Side-chain replacements in a nanobody modelled against an acyl carrier protein

The site on this acyl carrier protein from Pseudonocardiaceae posed a problem of mixed chemistry. On a small, largely helical surface, aliphatic side chains lay among acids, arginines and a histidine, so a binder had to cover nonpolar patches without leaving buried polar groups unpaired. All structures and outcomes here came from computational prediction and scoring of the interface, not from measurement.

Target sequence: MTARLREILVDLLDLDRELADTDGRHTVEDWNSLAHVRIVHALETEFAVRLPDWVLTADRITVAELAKLIESA

Starting nanobody (VHH): QVQLVEYGGGSVQAGGYLRLSCVASGSTSSIIDIGWYRQAPGKERELVASISKSGRPNYADSVKGRFTISRDNAKNTVYLQMNSLKPEDTAVYYCAALSLSGSIREYWGQGTQVTVSS

In silico complex, binder last:
Amino acid sequence: MTARLREILVDLLDLDRELADTDGRHTVEDWNSLAHVRIVHALETEFAVRLPDWVLTADRITVAELAKLIESA
Amino acid sequence: QVQLVEYGGGSVQAGGYLRLSCVASGSTSSIIDIGWYRQAPGKERELVASISKSGRPNYADSVKGRFTISRDNAKNTVYLQMNSLKPEDTAVYYCAALSLSGSIREYWGQGTQVTVSS
């Protein structure tokens, strides 16, 4: 679950490093507003969930928070 | 493979309206969103609006309240209703799809010209 989440993030952001649980939109330079929308759409599709609307526009959200939201959805 | 074809571009006066259509074909089940992007001469391509598989829209600030994105899943078609058009909206408008089937892939249409005269 978390491994697949990280794979999607690394792929979408074209990263050459692993993400920590505390990484997020605020800590990753290429995680801009367009990337964020794509990430949310990808996660909703991959995990068959609907994330709360506030997530789509969240300026500060971490890998750990996304994982928790997906698990509880 | 996903193919995208744009329809509905053209020339209008400022204050006018246009409706763009993007028809998707091929392996469409893996598409996670479809969006409209635009590029004016000498400028970078920018997001205009996108819509997720579940119908969740997103808009650039410059078009909020004027443009509406929607989709018809039965027809694999995404629409962009453009109202209150301004000369600044003049650009080539591209439809793009993001696909996830193991890895992320992008697909782009050939573009349609929108010209808004003052």

Numbering is sequential along each chain and follows no antibody scheme. Every replacement was made in the binder, and each mutant was compared with the baseline, the best design up to that point.

Mutant 1. Asparagine in place of Ser50 and lysine in place of Arg56, both in CDR2, with isoleucine in place of Gly102 in CDR3, scored below the baseline. Ser50 had only grazed the target's Val37 and His41, but Arg56 had formed salt bridges with its Glu44 and Asp53, and the Gly102 backbone had hydrogen-bonded to its Arg4. The mutant could not be placed with confidence, so no single cause emerged.

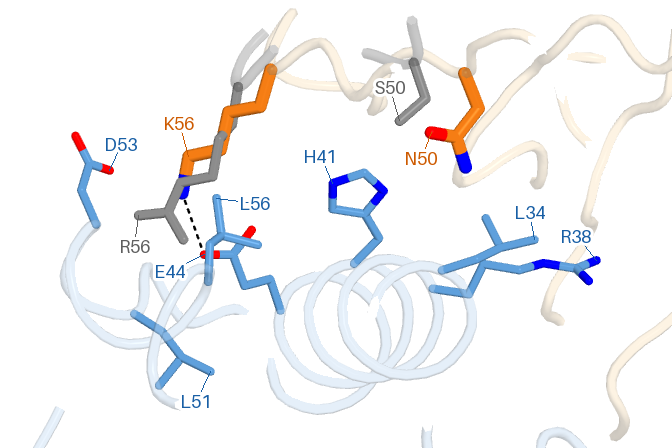
Lysine in place of Arg56 and asparagine in place of Ser50 near target His41, Glu44 and Asp53, with old side chains gray, new ones orange and target residues blue. These views use one predicted model apiece and draw its polar contacts as dashes; a bond that most other predictions lack is treated as absent in the text.

Mutant 2. Asparagine in place of Ile32 in CDR1 was predicted to diminish binding. The isoleucine had rested against Ala42 and Thr45 on a target helix. No reliable pose resulted, but a small polar amide plausibly covered this methyl-bearing patch poorly.

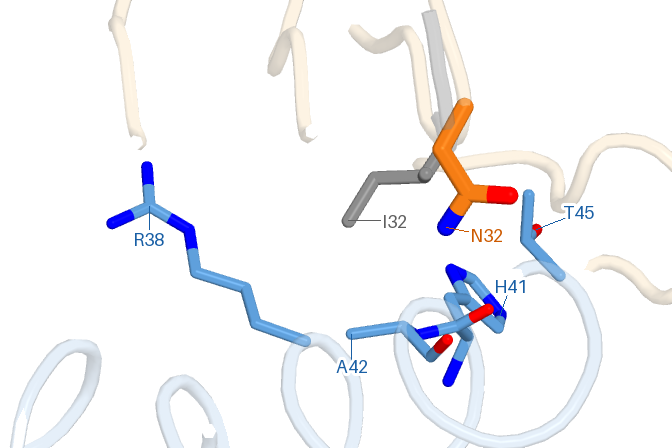
Asparagine in place of Ile32, overlaid on the earlier pose, beside target Ala42 and Thr45.

Mutant 3. Valine in place of both Ile32 and Asp33 in CDR1, with asparagine in place of Arg56, was inferior by the score. The replacements shortened the side chain on target Ala42 and Thr45, removed Asp33's hydrogen-bonding group from target His41, and took away the charge facing target Glu44 and Asp53. Any of these could have mattered, and the pose was uncertain.

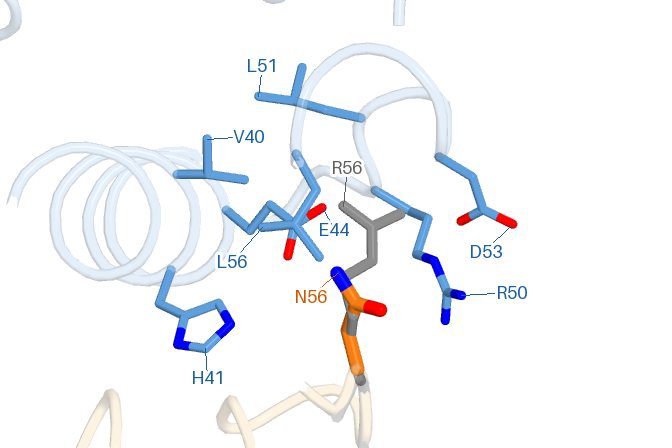
Asparagine in place of Arg56, overlaid on the earlier pose, near target Glu44, Arg50 and Asp53.

Mutant 4. Tyrosine in place of Ile32 left predicted affinity essentially unchanged. The ring kept the contacts with target Ala42 and Thr45 and also reached His41. The position thus accommodated an aromatic residue, though the wider contact brought no clear advantage and Ile32 was retained.

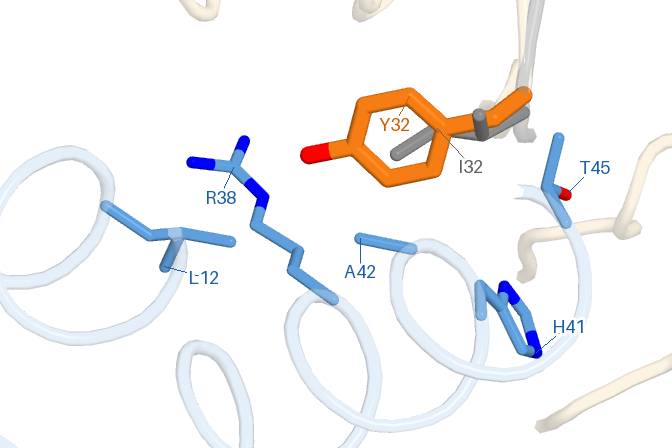
Tyrosine in place of Ile32 beside target His41, Ala42 and Thr45.

Mutant 5. With tyrosine in place of Asn58 in CDR2, predicted affinity increased. Both residues lay against the target's Val37, but an aromatic ring probably covered that aliphatic side chain better than an amide did. The binder's Arg56 also gained packing against target Glu44. This mutant became the baseline.

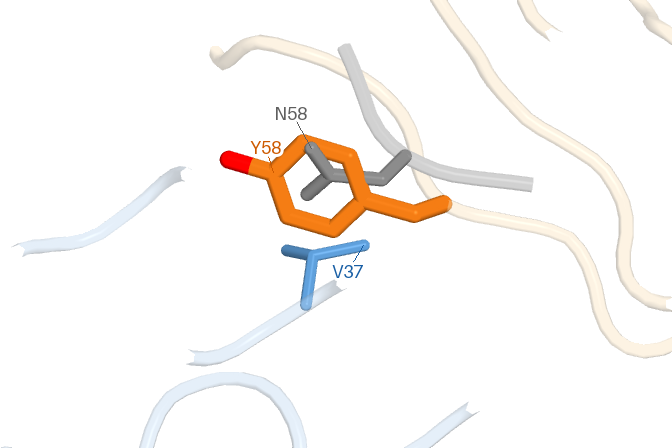
Tyrosine in place of Asn58 next to target Val37.

Mutant 6. Leucine in place of Ile32 and lysine in place of Ser52 in CDR2 scored far below the baseline. Ile32 had contacted target Ala42 and Thr45, and Ser52 had sat against target His41. A long, charged lysine may have crowded the histidine, but no dependable pose was obtained and the leucine could not be excluded as a cause.

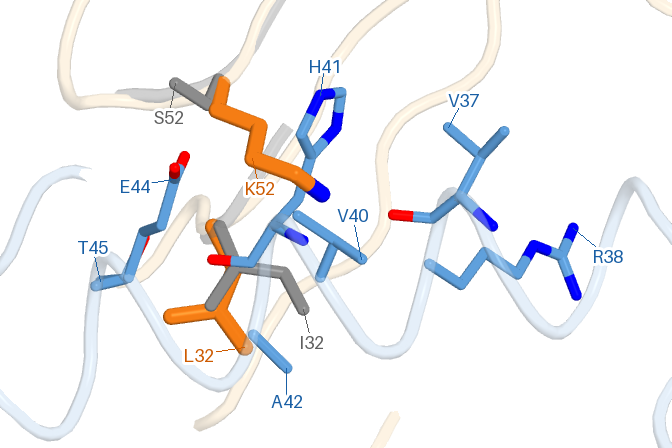
Lysine in place of Ser52 and leucine in place of Ile32, overlaid on the earlier pose, near target His41, Ala42 and Thr45.

Mutant 7. Predicted affinity decreased with proline in place of Glu106 in CDR3. The glutamate had formed a salt bridge with the target's Arg38, which proline merely brushed, and the binder's Leu100 lost its contact with target Ile8. The likely costs were the missing charge partner and some disturbance of the loop by the rigid proline.

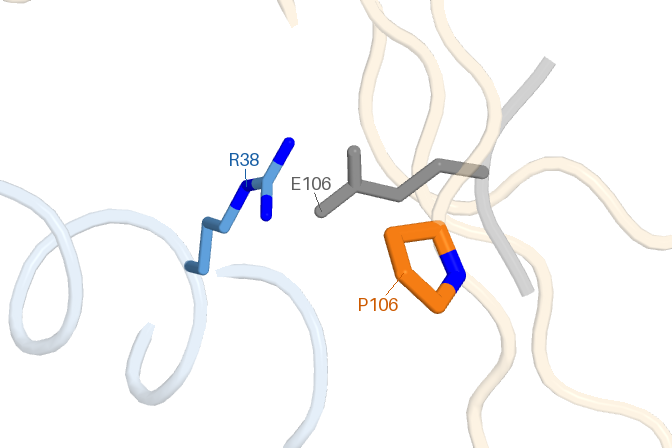
Proline in place of Glu106 near target Arg38.

Mutant 8. Arginine in place of Lys53 in CDR2, asparagine in place of Tyr58 and serine in place of Arg105 in CDR3 were together far inferior by the score. Lys53 had been only marginally in contact with target Thr45, and Arg105 had no persistent partner. Giving up the ring on target Val37 probably contributed, but did not explain the loss of a credible pose, since the starting design had docked with Asn58.

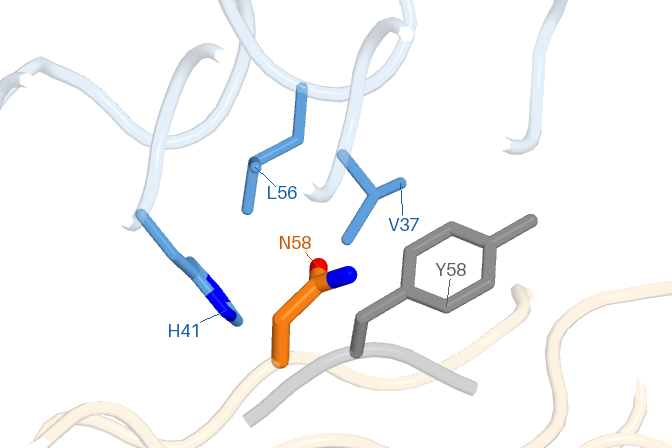
Asparagine in place of Tyr58 near target Val37, His41 and Leu56.

Mutant 9. Asparagine in place of Ser54 and histidine in place of Arg56, both in CDR2, were predicted to boost binding greatly. Arg56 had paired with target Glu44 and Asp53, but had also held a positive charge near target Arg50. Histidine hydrogen-bonded to the same acids and kept the packing on Glu44, Arg50 and Leu56; being mostly neutral, it may have relieved the repulsion. Asn54 lightly touched target Glu44, Thr45 and Val49, where serine had no lasting contact, and the binder's Tyr58 extended onto target Leu56 and Thr57. Both replacements entered the baseline, their separate effects unresolved.

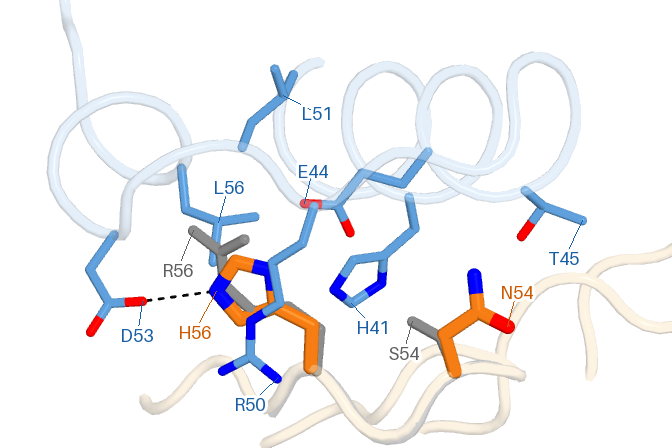
Histidine in place of Arg56 and asparagine in place of Ser54 among target Glu44, Thr45, Arg50, Asp53 and Leu56.

Mutant 10. Threonine in place of Ser52, arginine in place of His56 and isoleucine in place of Leu98 in CDR3 caused a steep decrease in predicted affinity. Ser52 had lain against target His41, and Leu98 against target Arg38. Branching near the backbone could have hindered either contact, while arginine restored a positive charge at the position beside target Arg50. The pose was too uncertain to distinguish these explanations.

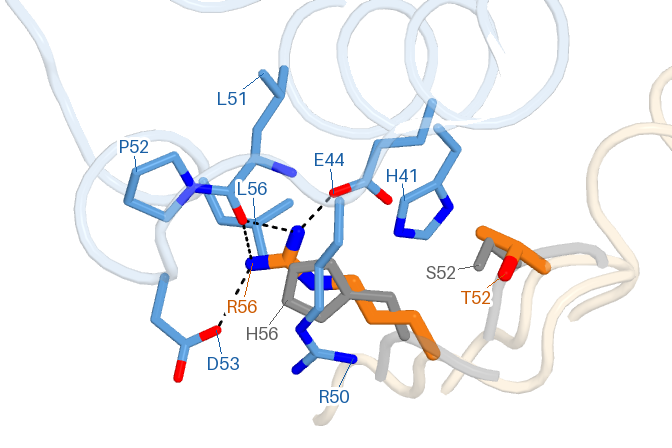
Arginine in place of His56 and threonine in place of Ser52 near target His41, Glu44, Arg50 and Asp53.

Mutant 11. Methionine in place of Ile32, glutamine in place of Leu98 and glycine in place of Ser103 in CDR3 scored well below the baseline, by a wide margin. Ile32 had contacted target Ala42 and Leu98 target Arg38, whereas Ser103 had scarcely reached target Asp11. Poorer nonpolar packing or a looser CDR3 was plausible, but no trustworthy pose was available to show either.

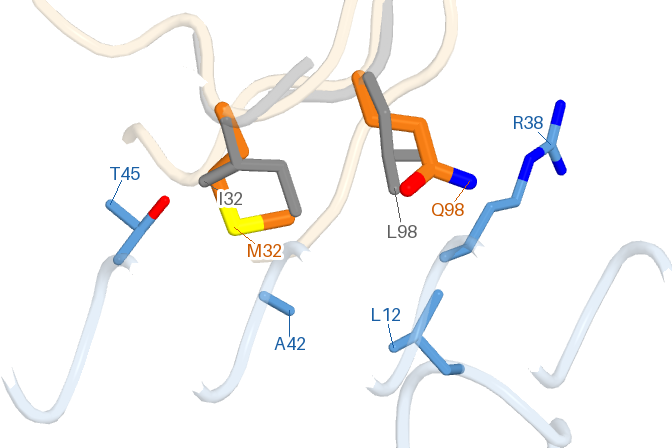
Methionine in place of Ile32 and glutamine in place of Leu98, overlaid on the earlier pose, near target Leu12, Arg38, Ala42 and Thr45.

Mutant 12. Tyrosine in place of Ile32, glycine in place of Ser52 and lysine in place of Ser103 were superior by the score. Where isoleucine had covered only target Ala42, tyrosine spanned His41, Ala42 and Thr45 and hydrogen-bonded to the Arg38 backbone. Gly52 had less contact with target His41 than serine had, and Lys103 remained peripheral to target Asp11. The binder's Lys53 settled onto target Thr45, and its Asn54 hydrogen-bonded to the backbone of target Val49. Tyrosine alone had made no clear difference in mutant 4, so the gain may have depended on the other replacements or the revised baseline. All three were carried forward.

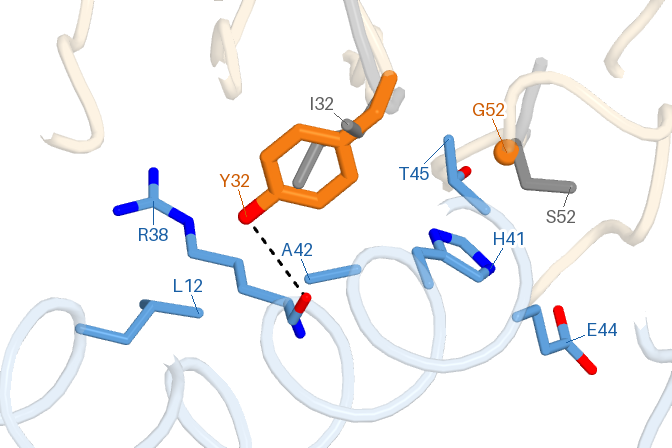
Tyrosine in place of Ile32 and glycine in place of Ser52 beside target Arg38, His41, Ala42 and Thr45.

Mutant 13. Serine in place of Tyr32 and threonine in place of Tyr58 were predicted to diminish binding sharply. Ser32 engaged only target Thr45, through packing and a backbone hydrogen bond, giving up Arg38, His41 and Ala42. Thr58 kept target Val37 but lost Leu56 and Thr57. The small hydroxyl residues apparently could not cover what the rings had, despite a new contact between binder Leu100 and target Thr45.

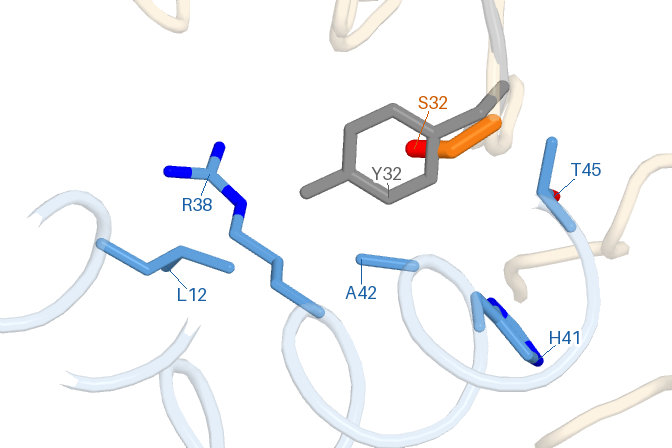
Serine in place of Tyr32 near target Arg38, His41, Ala42 and Thr45.

Mutant 14. Proline in place of Tyr32 scored far below the baseline. The tyrosine's hydrogen bond and packing along the target helix disappeared, proline found no stable contact, and the nanobody adopted a different pose. This isolated replacement suggested that position 32 helped set the binding orientation, through its side chain, the shape of CDR1 or both.

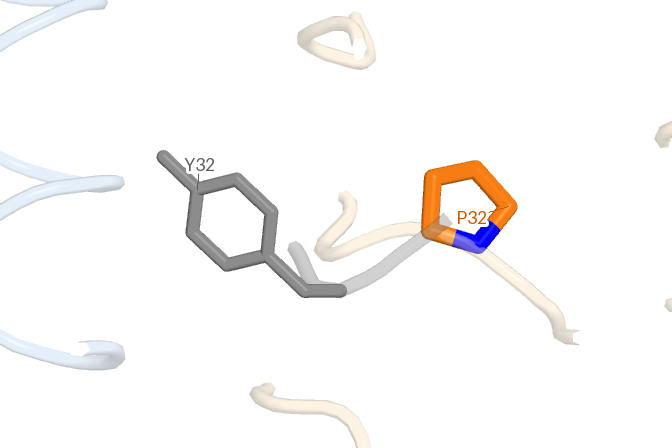
Proline in place of Tyr32, with the old binder overlaid on the new pose and no target residue near enough to be drawn.

Mutant 15. Alanine in place of Asn54 and tryptophan in place of Tyr58 were inferior by the score. Alanine could not maintain the hydrogen bond to the backbone of target Val49. Tryptophan kept target Val37 and Leu56 but lost Thr57, and the binder's framework Leu47 lost contact with Val37. Either the missing bond or an ill-fitting larger ring could have been responsible.

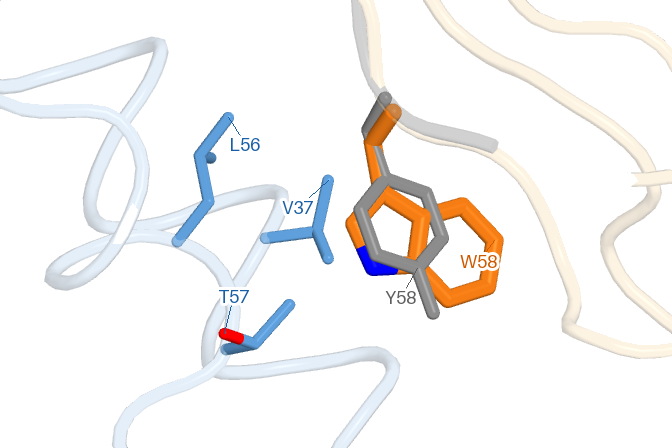
Tryptophan in place of Tyr58 near target Val37, Leu56 and Thr57.

Mutant 16. Valine in place of Ile34 in CDR1, threonine in place of Pro57 in CDR2 and isoleucine in place of Leu100 in CDR3 increased predicted affinity. Position 34 made no sustained target contact before or after, and position 57 stayed at the margin near target Leu56. Whereas Leu100 had only skimmed the target, Ile100 packed against its Ile8 and Glu46, and the binder's Gly102 regained the backbone hydrogen bond to target Arg4. A better-seated CDR3 was the most visible explanation, although indirect effects of the other replacements remained possible. All three were kept.

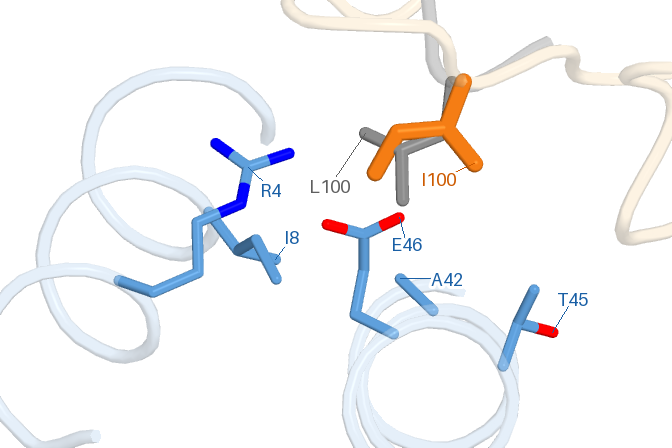
Isoleucine in place of Leu100 near target Arg4, Ile8 and Glu46.

Mutant 16 was the best design overall and scored far above the starting nanobody, with a confidently predicted interface. It differed from the start at Tyr32, Val34, Gly52, Asn54, His56, Thr57, Tyr58, Ile100 and Lys103.

Final nanobody: QVQLVEYGGGSVQAGGYLRLSCVASGSTSSIYDVGWYRQAPGKERELVASIGKNGHTYYADSVKGRFTISRDNAKNTVYLQMNSLKPEDTAVYYCAALSISGKIREYWGQGTQVTVSS

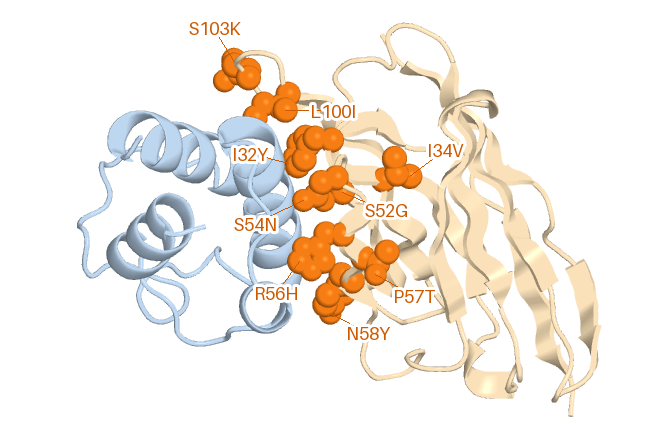
The whole final complex, with the target pale blue, the binder pale orange and side chains that differ from the start as orange spheres.

For this target, the predictions favored broad coverage of the helix running from Leu34 to Glu46, with polar partners around it. They favored tyrosine at binder position 58, over target Val37, Leu56 and Thr57. At position 32 they favored a substantial side chain over target His41, Ala42 and Thr45, with isoleucine serviceable and tyrosine present in the best combination. In CDR2 the preferred set was a very small residue at 52, asparagine at 54 for the target's Val49 backbone, and histidine at 56 to hydrogen-bond with target Glu44 and Asp53 without a full positive charge beside Arg50.

In CDR3, the predictions favored an acid at 106 to pair with target Arg38, and the best model had aliphatic residues at 98, 100 and 104 against target Arg38, Ile8 and Leu12, respectively. It also retained framework Tyr37 and Leu47 on target Leu34, although these were never varied. The predictions disfavored asparagine or proline at binder position 32 and proline at 106. With less certainty, because the replacements came in groups, they also disfavored enlarging 52, replacing Leu98, removing the amide at 54, and exchanging Tyr58 for a smaller residue or tryptophan.